# Designing a helical minibinder for Schistosoma regulator of microtubule dynamics protein 1

Target sequence, possibly one domain of the protein: MNAAKKAMEKNPNHANSLTWYGILWDEHNNLKGFLERFKNISELYDIWIRSEKADPNNFITESSLGIWYFIMTDVYRTKPELFKGTKYTGSEFSYESALKHMLKCEELAPMRSVITLAYLAKCYARLGQKDKAKEYGLKVLNYPAHHVEADEAKEEVKELLQTSK

Starting binder sequence: MSEEELLRRIERFGREVKKKADRVLRAIEKADGGSDEDEDEASRLFQEFLYWFLKNFAQLLLAQ

Backbone model:
């Protein structure tokens, strides 16, 4: 068993496991290799679930699950055929699940992550809760951070709020 | 998009994954023997990496 994978199984902080998977993103960056990595992304989910069971109050674990649910629900709703032949039936994917985990992130670290706030706005928008989406969207736009990821989150929220008027 | 353009984007994505993963690894190594500030930095870089990785991975999945 790879050392990074073993460390993640014993430690709820799974940054090493995700980084290990990213480092093994090898010279087979063709379509076949890319699709094989999609099949393996469920391994990261399983690690995050095990980590949550071991420490239910870990910000990184809840952030990972929340973003995973949001992104995979978007993918499933857009191209469900990508999941044909996988273990996923589609019932696993919901914006409600993403929202639950992102709310836990905000509870654990209030107003400390612009990315968490951005995903709260995005989840509420997907669920048709326009007032809540606007509430968190304004928190993102007013967030006092100016690094690349913060600026990207603000731009996504600007577009989100324009389309929900 | 053309298959050629999709393959070029997949190759760029793979290179960026490796670059960003190295940065997160360095932050985790520093936090392992470091301060609370080092732990906060590693956590922030991990969440930023996760945001970038899953978003771009999904965009490429949906582009095929």
């Amino acid at each position: 068993m790879n050392a990074a994978k073993k460390a993640m199984e014993k430690n709820p902080n799974h940054a090493n496991s995700l980084t290990w998977y990213g480092i093994l993103w090898d010279e087979h960056n063709n379509l076949k290799g890319f699709l094989e990595r999609f099949k393996n992304i469920s391994e990261l989910y399983d690690i995050w679930i095990r980590s949550e069971k071991a420490d239910p109050n870990n910000f990184i674990t809840e952030s990972s699950l929340g973003i995973w649910y949001f992104i995979m629900t978007d993918v499933y709703r857009t191209k469900p055929e990508l999941f044909k032949g996988t273990k996923y039936t589609g019932s696993e994917f919901s914006y409600e699940s993403a929202l639950k985990h992102m709310l836990k992130c905000e509870e654990l670290a209030p107003m400390r992550s612009v990315i968490t706030l951005a995903y709260l706005a995005k989840c509420y928008a997907r669920l048709g809760q326009k007032d809540k989406a606007k509430e968190y969207g304004l928190k993102v736009l007013n967030y006092p951070a100016h690094h690349v990821e913060a600026d990207e989150a603000k731009e996504e929220v600007k577009e989100l709020l324009q389309t929900s008027k | 998009m053309s298959e050629e353009e999709l393959l070029r984007r997949i190759e760029r994505f793979g290179r960026e994954v490796k670059k960003k993963a190295d940065r997160v690894l360095r932050a985790i190594e520093k936090a392992d023997g470091g301060s609370d500030e080092d732990e906060d930095e590693a956590s922030r870089l991990f969440q930023e990496f996760l945001y970038w990785f899953l978003k771009n991975f999904a965009q490429l999945l949906l582009a095929q």

The site is mostly helical. Target residues Leu31, Phe34, Phe38, Ile67, Trp68 and Val75 offer nonpolar surface, while Glu149, Glu152 and Glu156 form an acidic patch. The 64-residue binder has two helices, and the second makes most of the contacts.

All structures and binding outcomes here are computed, and none comes from an experiment. Each mutant is built from and compared with the reference, the best design so far.

## 1. L61F

L61F is predicted to bind worse than the starting design. Binder Leu61 rests against target Phe34 and Phe38. Phenylalanine keeps both and adds Leu35, but elsewhere binder Ile10 loses target Asn29 and binder Gln47 loses target Phe59. The larger ring may nudge the binder out of place, and leucine stays.

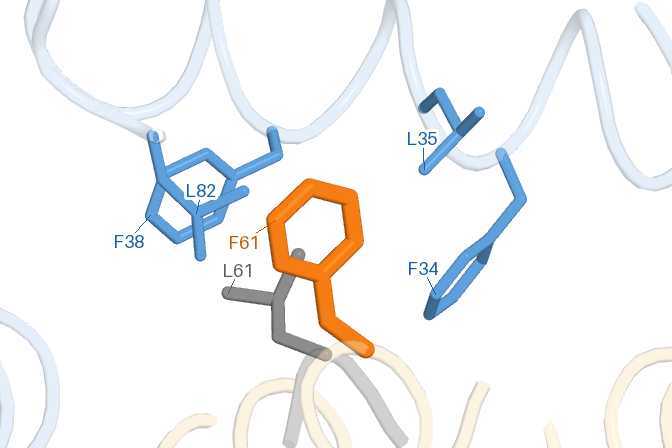
L61F, with the old side chain gray, the new one orange, and target Phe34, Leu35, Phe38 and Leu82 blue. Dashes in these pictures mark polar contacts in a single prediction; the text counts only contacts that most of the models share.

## 2. L25F

L25F scores level with the reference and is not kept. Binder Leu25, in the first helix, has no stable target contact. Phenylalanine reaches target Ala4, Ala7 and Leu18, so added contact need not improve a design.

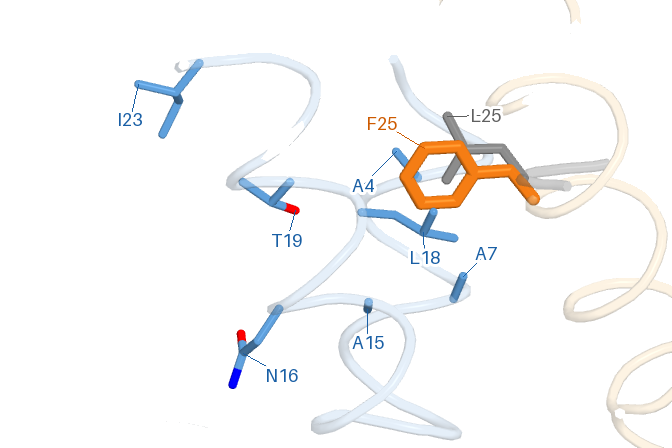
L25F with target Ala4, Ala7 and Leu18.

## 3. E48K

E48K is predicted to be harmful and is dropped. Binder Glu48 hydrogen-bonds to target His147 but sits near the like charge of Glu149. Lysine forms a salt bridge with that glutamate and loses the histidine. Binder Lys55 and Leu62 also lose their links to target Glu152 and Lys79, respectively. These losses plausibly outweigh the better charge match.

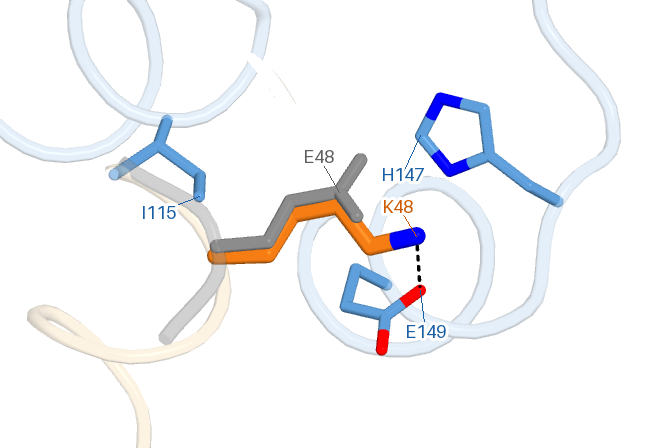
E48K with target Ile115, His147 and Glu149.

## 4. L25Q

L25Q is predicted to bind better and becomes the reference. Glutamine only grazes target Leu18, where leucine had no lasting partner, so contacts do not explain the gain.

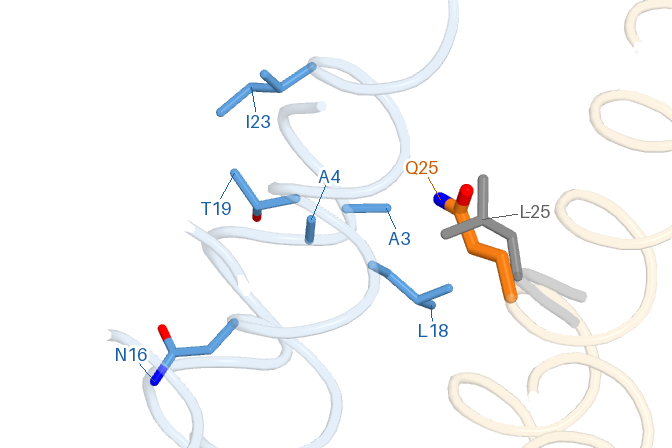
L25Q with target Ala4, Asn16 and Leu18.

## 5. Q25L, Y51F and L62A

Together, Q25L, Y51F and L62A score far below the reference, with no reliable placement on the target. Q25L undoes the previous substitution. Y51F removes the hydroxyl from a tyrosine that hydrogen-bonds to target Glu156 and the Ala153 backbone. L62A shortens a side chain lying against target Val75, Thr78 and Lys79. Any of these could contribute, and none is kept.

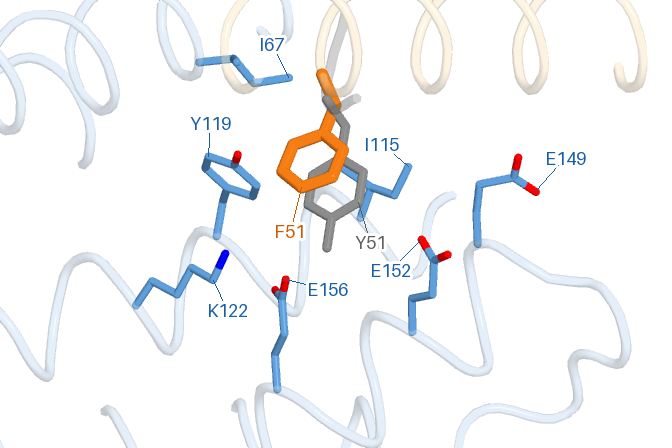
Y51F with target Ile115, Tyr119 and Glu156.

## 6. F49I and Y51W

The pair F49I and Y51W is predicted to be harmless but no improvement, so the reference stands. The binder shifts, and its residue 49 moves from target Tyr21 to Trp20. Binder Trp51 keeps much of the tyrosine's packing, but hydrogen-bonds to target Tyr119 instead of Ala153 and Glu156. This surface seems to accept another aromatic hydrogen-bond donor.

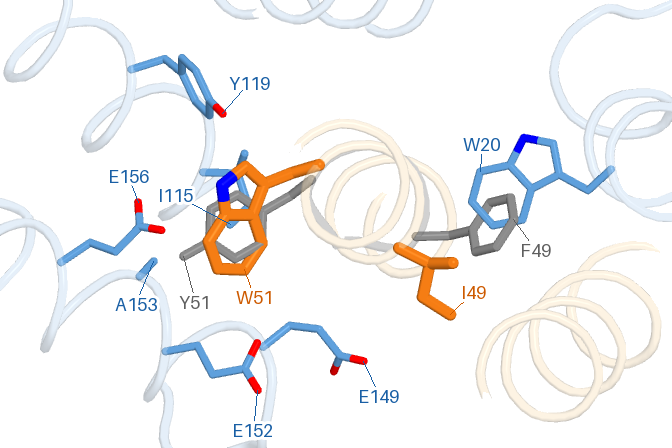
F49I and Y51W with target Trp20, Tyr119 and Glu156.

## 7. L7N and F57L

With L7N and F57L, the mutant scores above the reference and replaces it. Binder Leu7 lies against target Asn30 and Leu31; asparagine keeps the former and hydrogen-bonds to the latter's backbone, while binder Leu6 takes up the packing there. Binder Leu57 retains target Phe34 but exchanges Arg37, Phe38 and Ile41 for Trp25. The gain could reflect the new hydrogen bond, the smaller side chain's fit, or both.

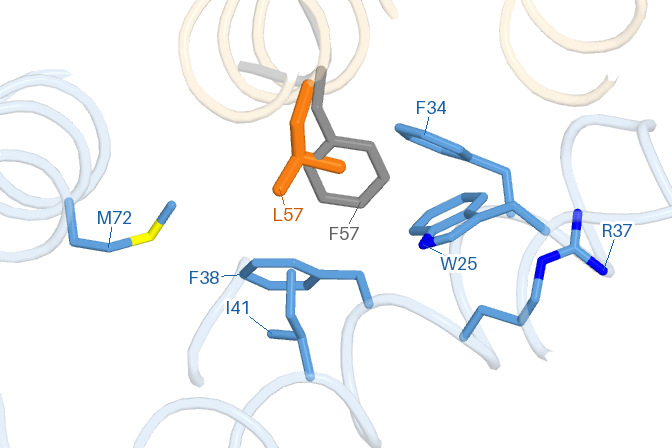
F57L with target Trp25, Phe34, Phe38 and Ile41.

## 8. K18E, F46I and L62F

Combining K18E, F46I and L62F is predicted to be very harmful, leaving no dependable model of the complex. Binder Lys18 forms a salt bridge with target Asp26, which glutamate would probably repel. F46I removes a ring touching target His14, Leu18 and Ile60, and L62F adds bulk beside target Val75, Thr78 and Lys79. The effects cannot be separated, and all three are discarded.

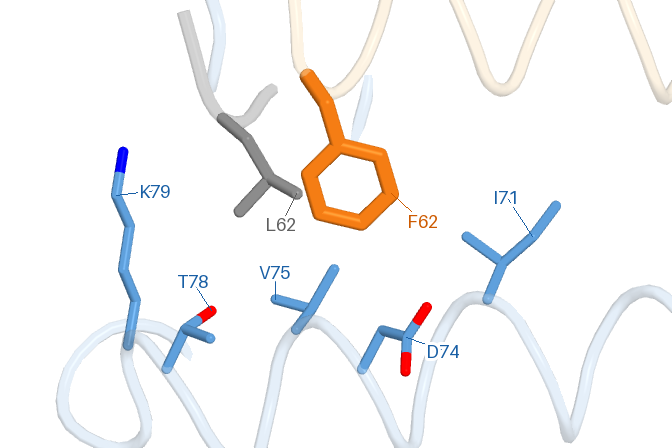
L62F with target Val75, Thr78 and Lys79.

## 9. E39L, L62F and Q64K

The mutant carrying E39L, L62F and Q64K is predicted to bind far worse and is rejected. Its position on the target is uncertain. In the reference, binder Glu39 touches target Lys5, and binder Gln64 touches target Leu35 and makes a backbone hydrogen bond to Lys79. The recurrence of L62F makes it a suspect, without isolating it.

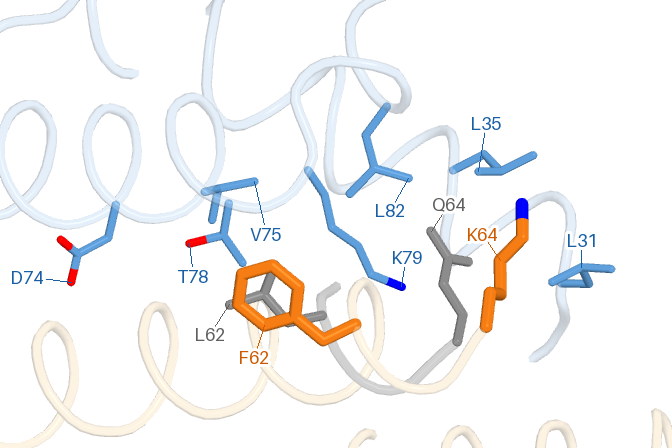
L62F and Q64K with target Leu35, Val75 and Lys79.

## 10. E39D

E39D leaves predicted binding about the same and is not adopted. The shorter acid loses the glutamate's contact with target Lys5, suggesting that this contact matters little.

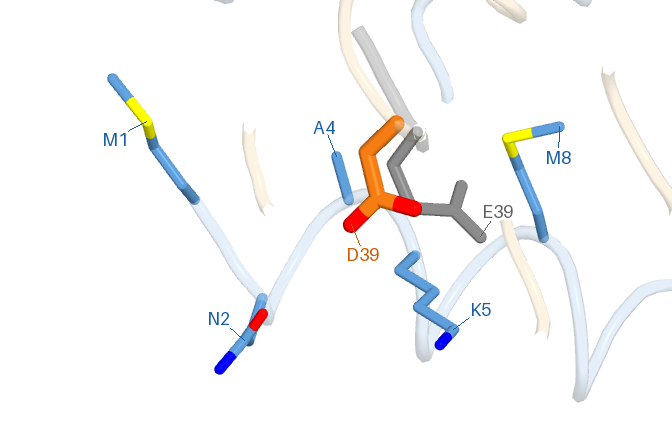
E39D with target Ala4, Lys5 and Met8.

## 11. S43D and E48D

S43D and E48D are jointly predicted to be helpful, and both are carried forward. Binder Ser43 only brushes the target, whereas aspartate sits against target Phe59 and Ile60 and forms a salt bridge with Arg112. Binder Asp48 loses target Ile115 and remains near Glu149, but preserves the His147 hydrogen bond that lysine lost. Binder Lys20 also gains a salt bridge to target Glu149. Better charge pairing may explain the result, though neither substitution is tested alone.

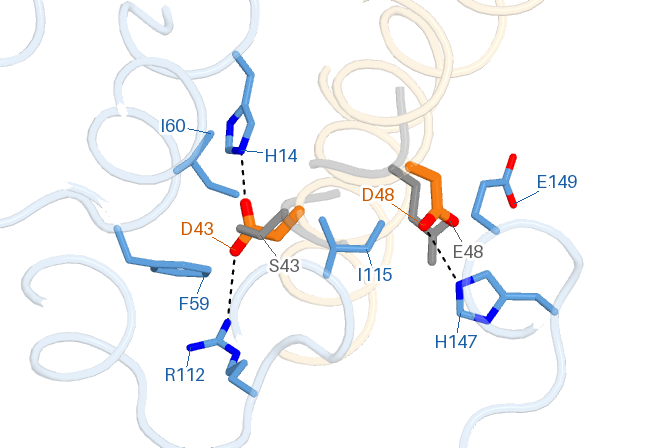
S43D and E48D with target Arg112, His147 and Glu149.

## 12. I10L, K18R and L62D

I10L, K18R and L62D together score far below the reference and are dropped. No trustworthy bound arrangement emerges. I10L reshapes a side chain nestled among target Asn29, Asn30, Leu31 and Phe34, while K18R keeps a positive charge near target Asp26. L62D puts a charge where leucine meets target Val75, Thr78 and Lys79, plausibly a costly place to bury one.

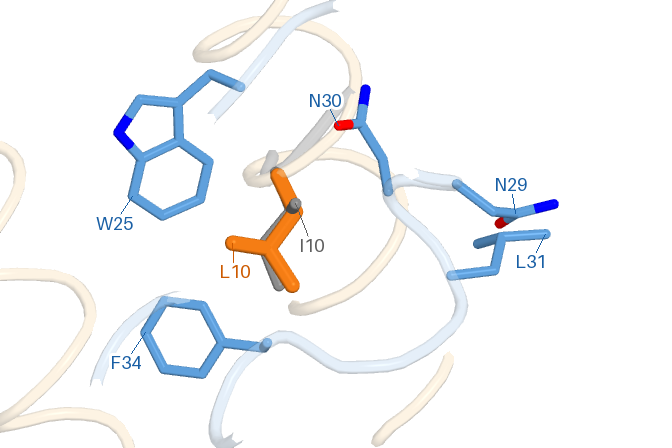
I10L with target Asn29, Asn30, Leu31 and Phe34.

## 13. K18R

K18R alone is predicted to be harmless, with no gain, so lysine stays. Lysine rests on target Asp26, while arginine only skims Trp25 and Asp26. This points to I10L, L62D or the combination as the source of the previous drop.

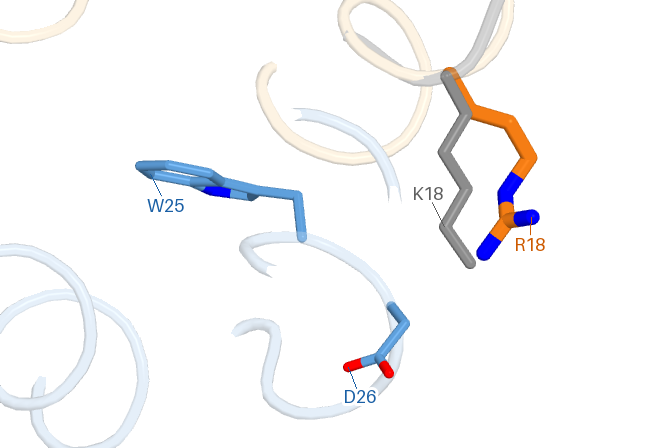
K18R with target Trp25 and Asp26.

## 14. I10N

I10N is predicted to bind far worse, and isoleucine is retained. Asparagine hydrogen-bonds to target Arg37 but gives up the packing against Asn29, Asn30, Leu31 and Phe34. Binder Leu6 and Asn7 lose their contacts too. Binder Ile10 therefore appears to be a hydrophobic anchor for this end of the first helix.

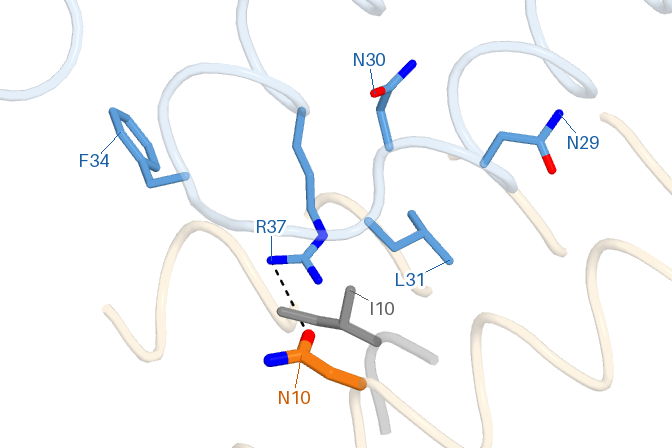
I10N with target Leu31, Phe34 and Arg37.

## 15. E11R, I28E and F46Y

The combination of E11R, I28E and F46Y scores above the reference and takes its place. Binder residue 11 still touches target Asn29. Binder residue 28 goes from packing against target His14 to glancing contacts with Asn11, Asn13 and His14. Binder Tyr46 keeps target Ile60, loses His14 and adds a hydrogen bond to Ser64. That bond is a plausible but unproven source of the gain, which comes despite binder Lys55 losing its salt bridge to target Glu156.

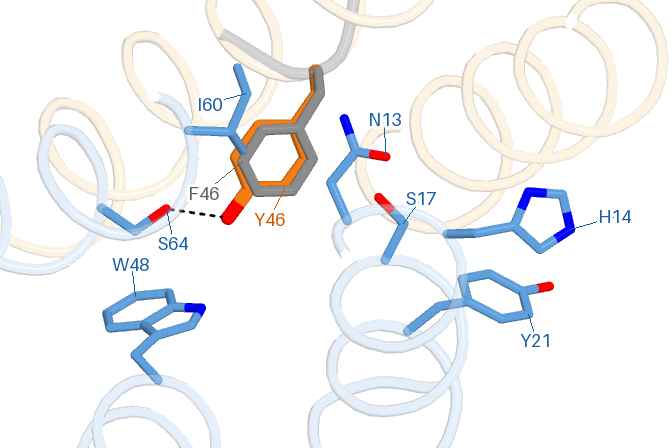
F46Y with target His14, Ile60 and Ser64.

## 16. V17T

V17T scores about even with the reference and is not kept. Binder Val17 has no consistent target partner, and the similarly sized threonine meets target Gly22 without evident benefit.

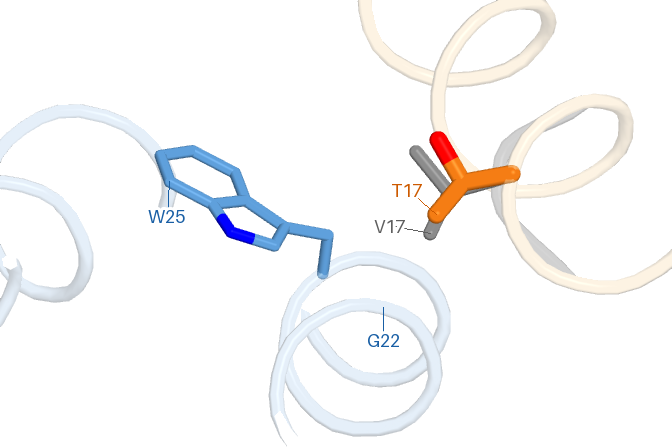
V17T with target Gly22 and Trp25.

## What this target wants from a binder

The best design is mutant 15, which carries L7N, E11R, L25Q, I28E, S43D, F46Y, E48D and F57L. It is predicted to bind far better than the start, with a confidently modelled interface.

Final binder sequence: MSEEELNRRIRRFGREVKKKADRVQRAEEKADGGSDEDEDEADRLYQDFLYWFLKNLAQLLLAQ

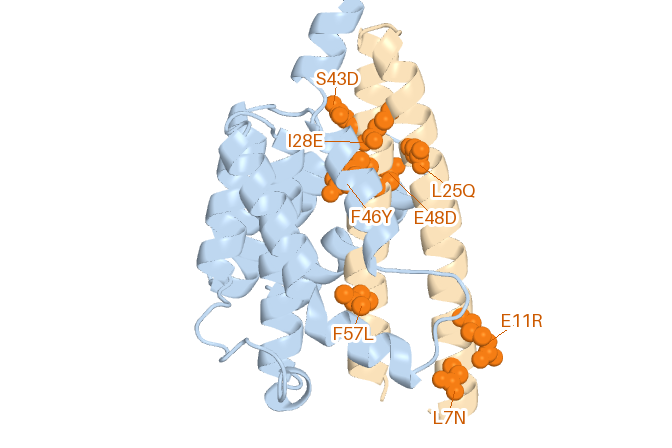
The final complex, with the target pale blue, the binder pale orange and the substituted side chains as orange spheres.

The predictions favor a hydrophobic core. Binder Ile10, Phe13, Leu57, Leu60 and Leu61 gather around target Phe34. Binder Leu50 and Leu54 cover target Ile67, and binder Leu62 lies against target Val75, Thr78 and Lys79.

Around this core, they favor matched polar groups. Binder Asn7 hydrogen-bonds to the target backbone, and binder Gln47 to target Ser63, Ser113 and Thr116. Tyrosines at binder positions 46 and 51 combine packing with hydrogen bonds to target Ser64 and Glu156. Acids at binder positions 43 and 48 meet target Arg112 and His147, while binder Lys20 and Lys55 pair with the acidic patch. Several of these positions are never varied, so their roles rest on modelled contacts alone.

The predictions disfavor asparagine at binder position 10, lysine at 48 and phenylalanine at 61. They also suggest keeping binder Leu62: every mutant that replaces it scores far below its reference, although each carries other substitutions too.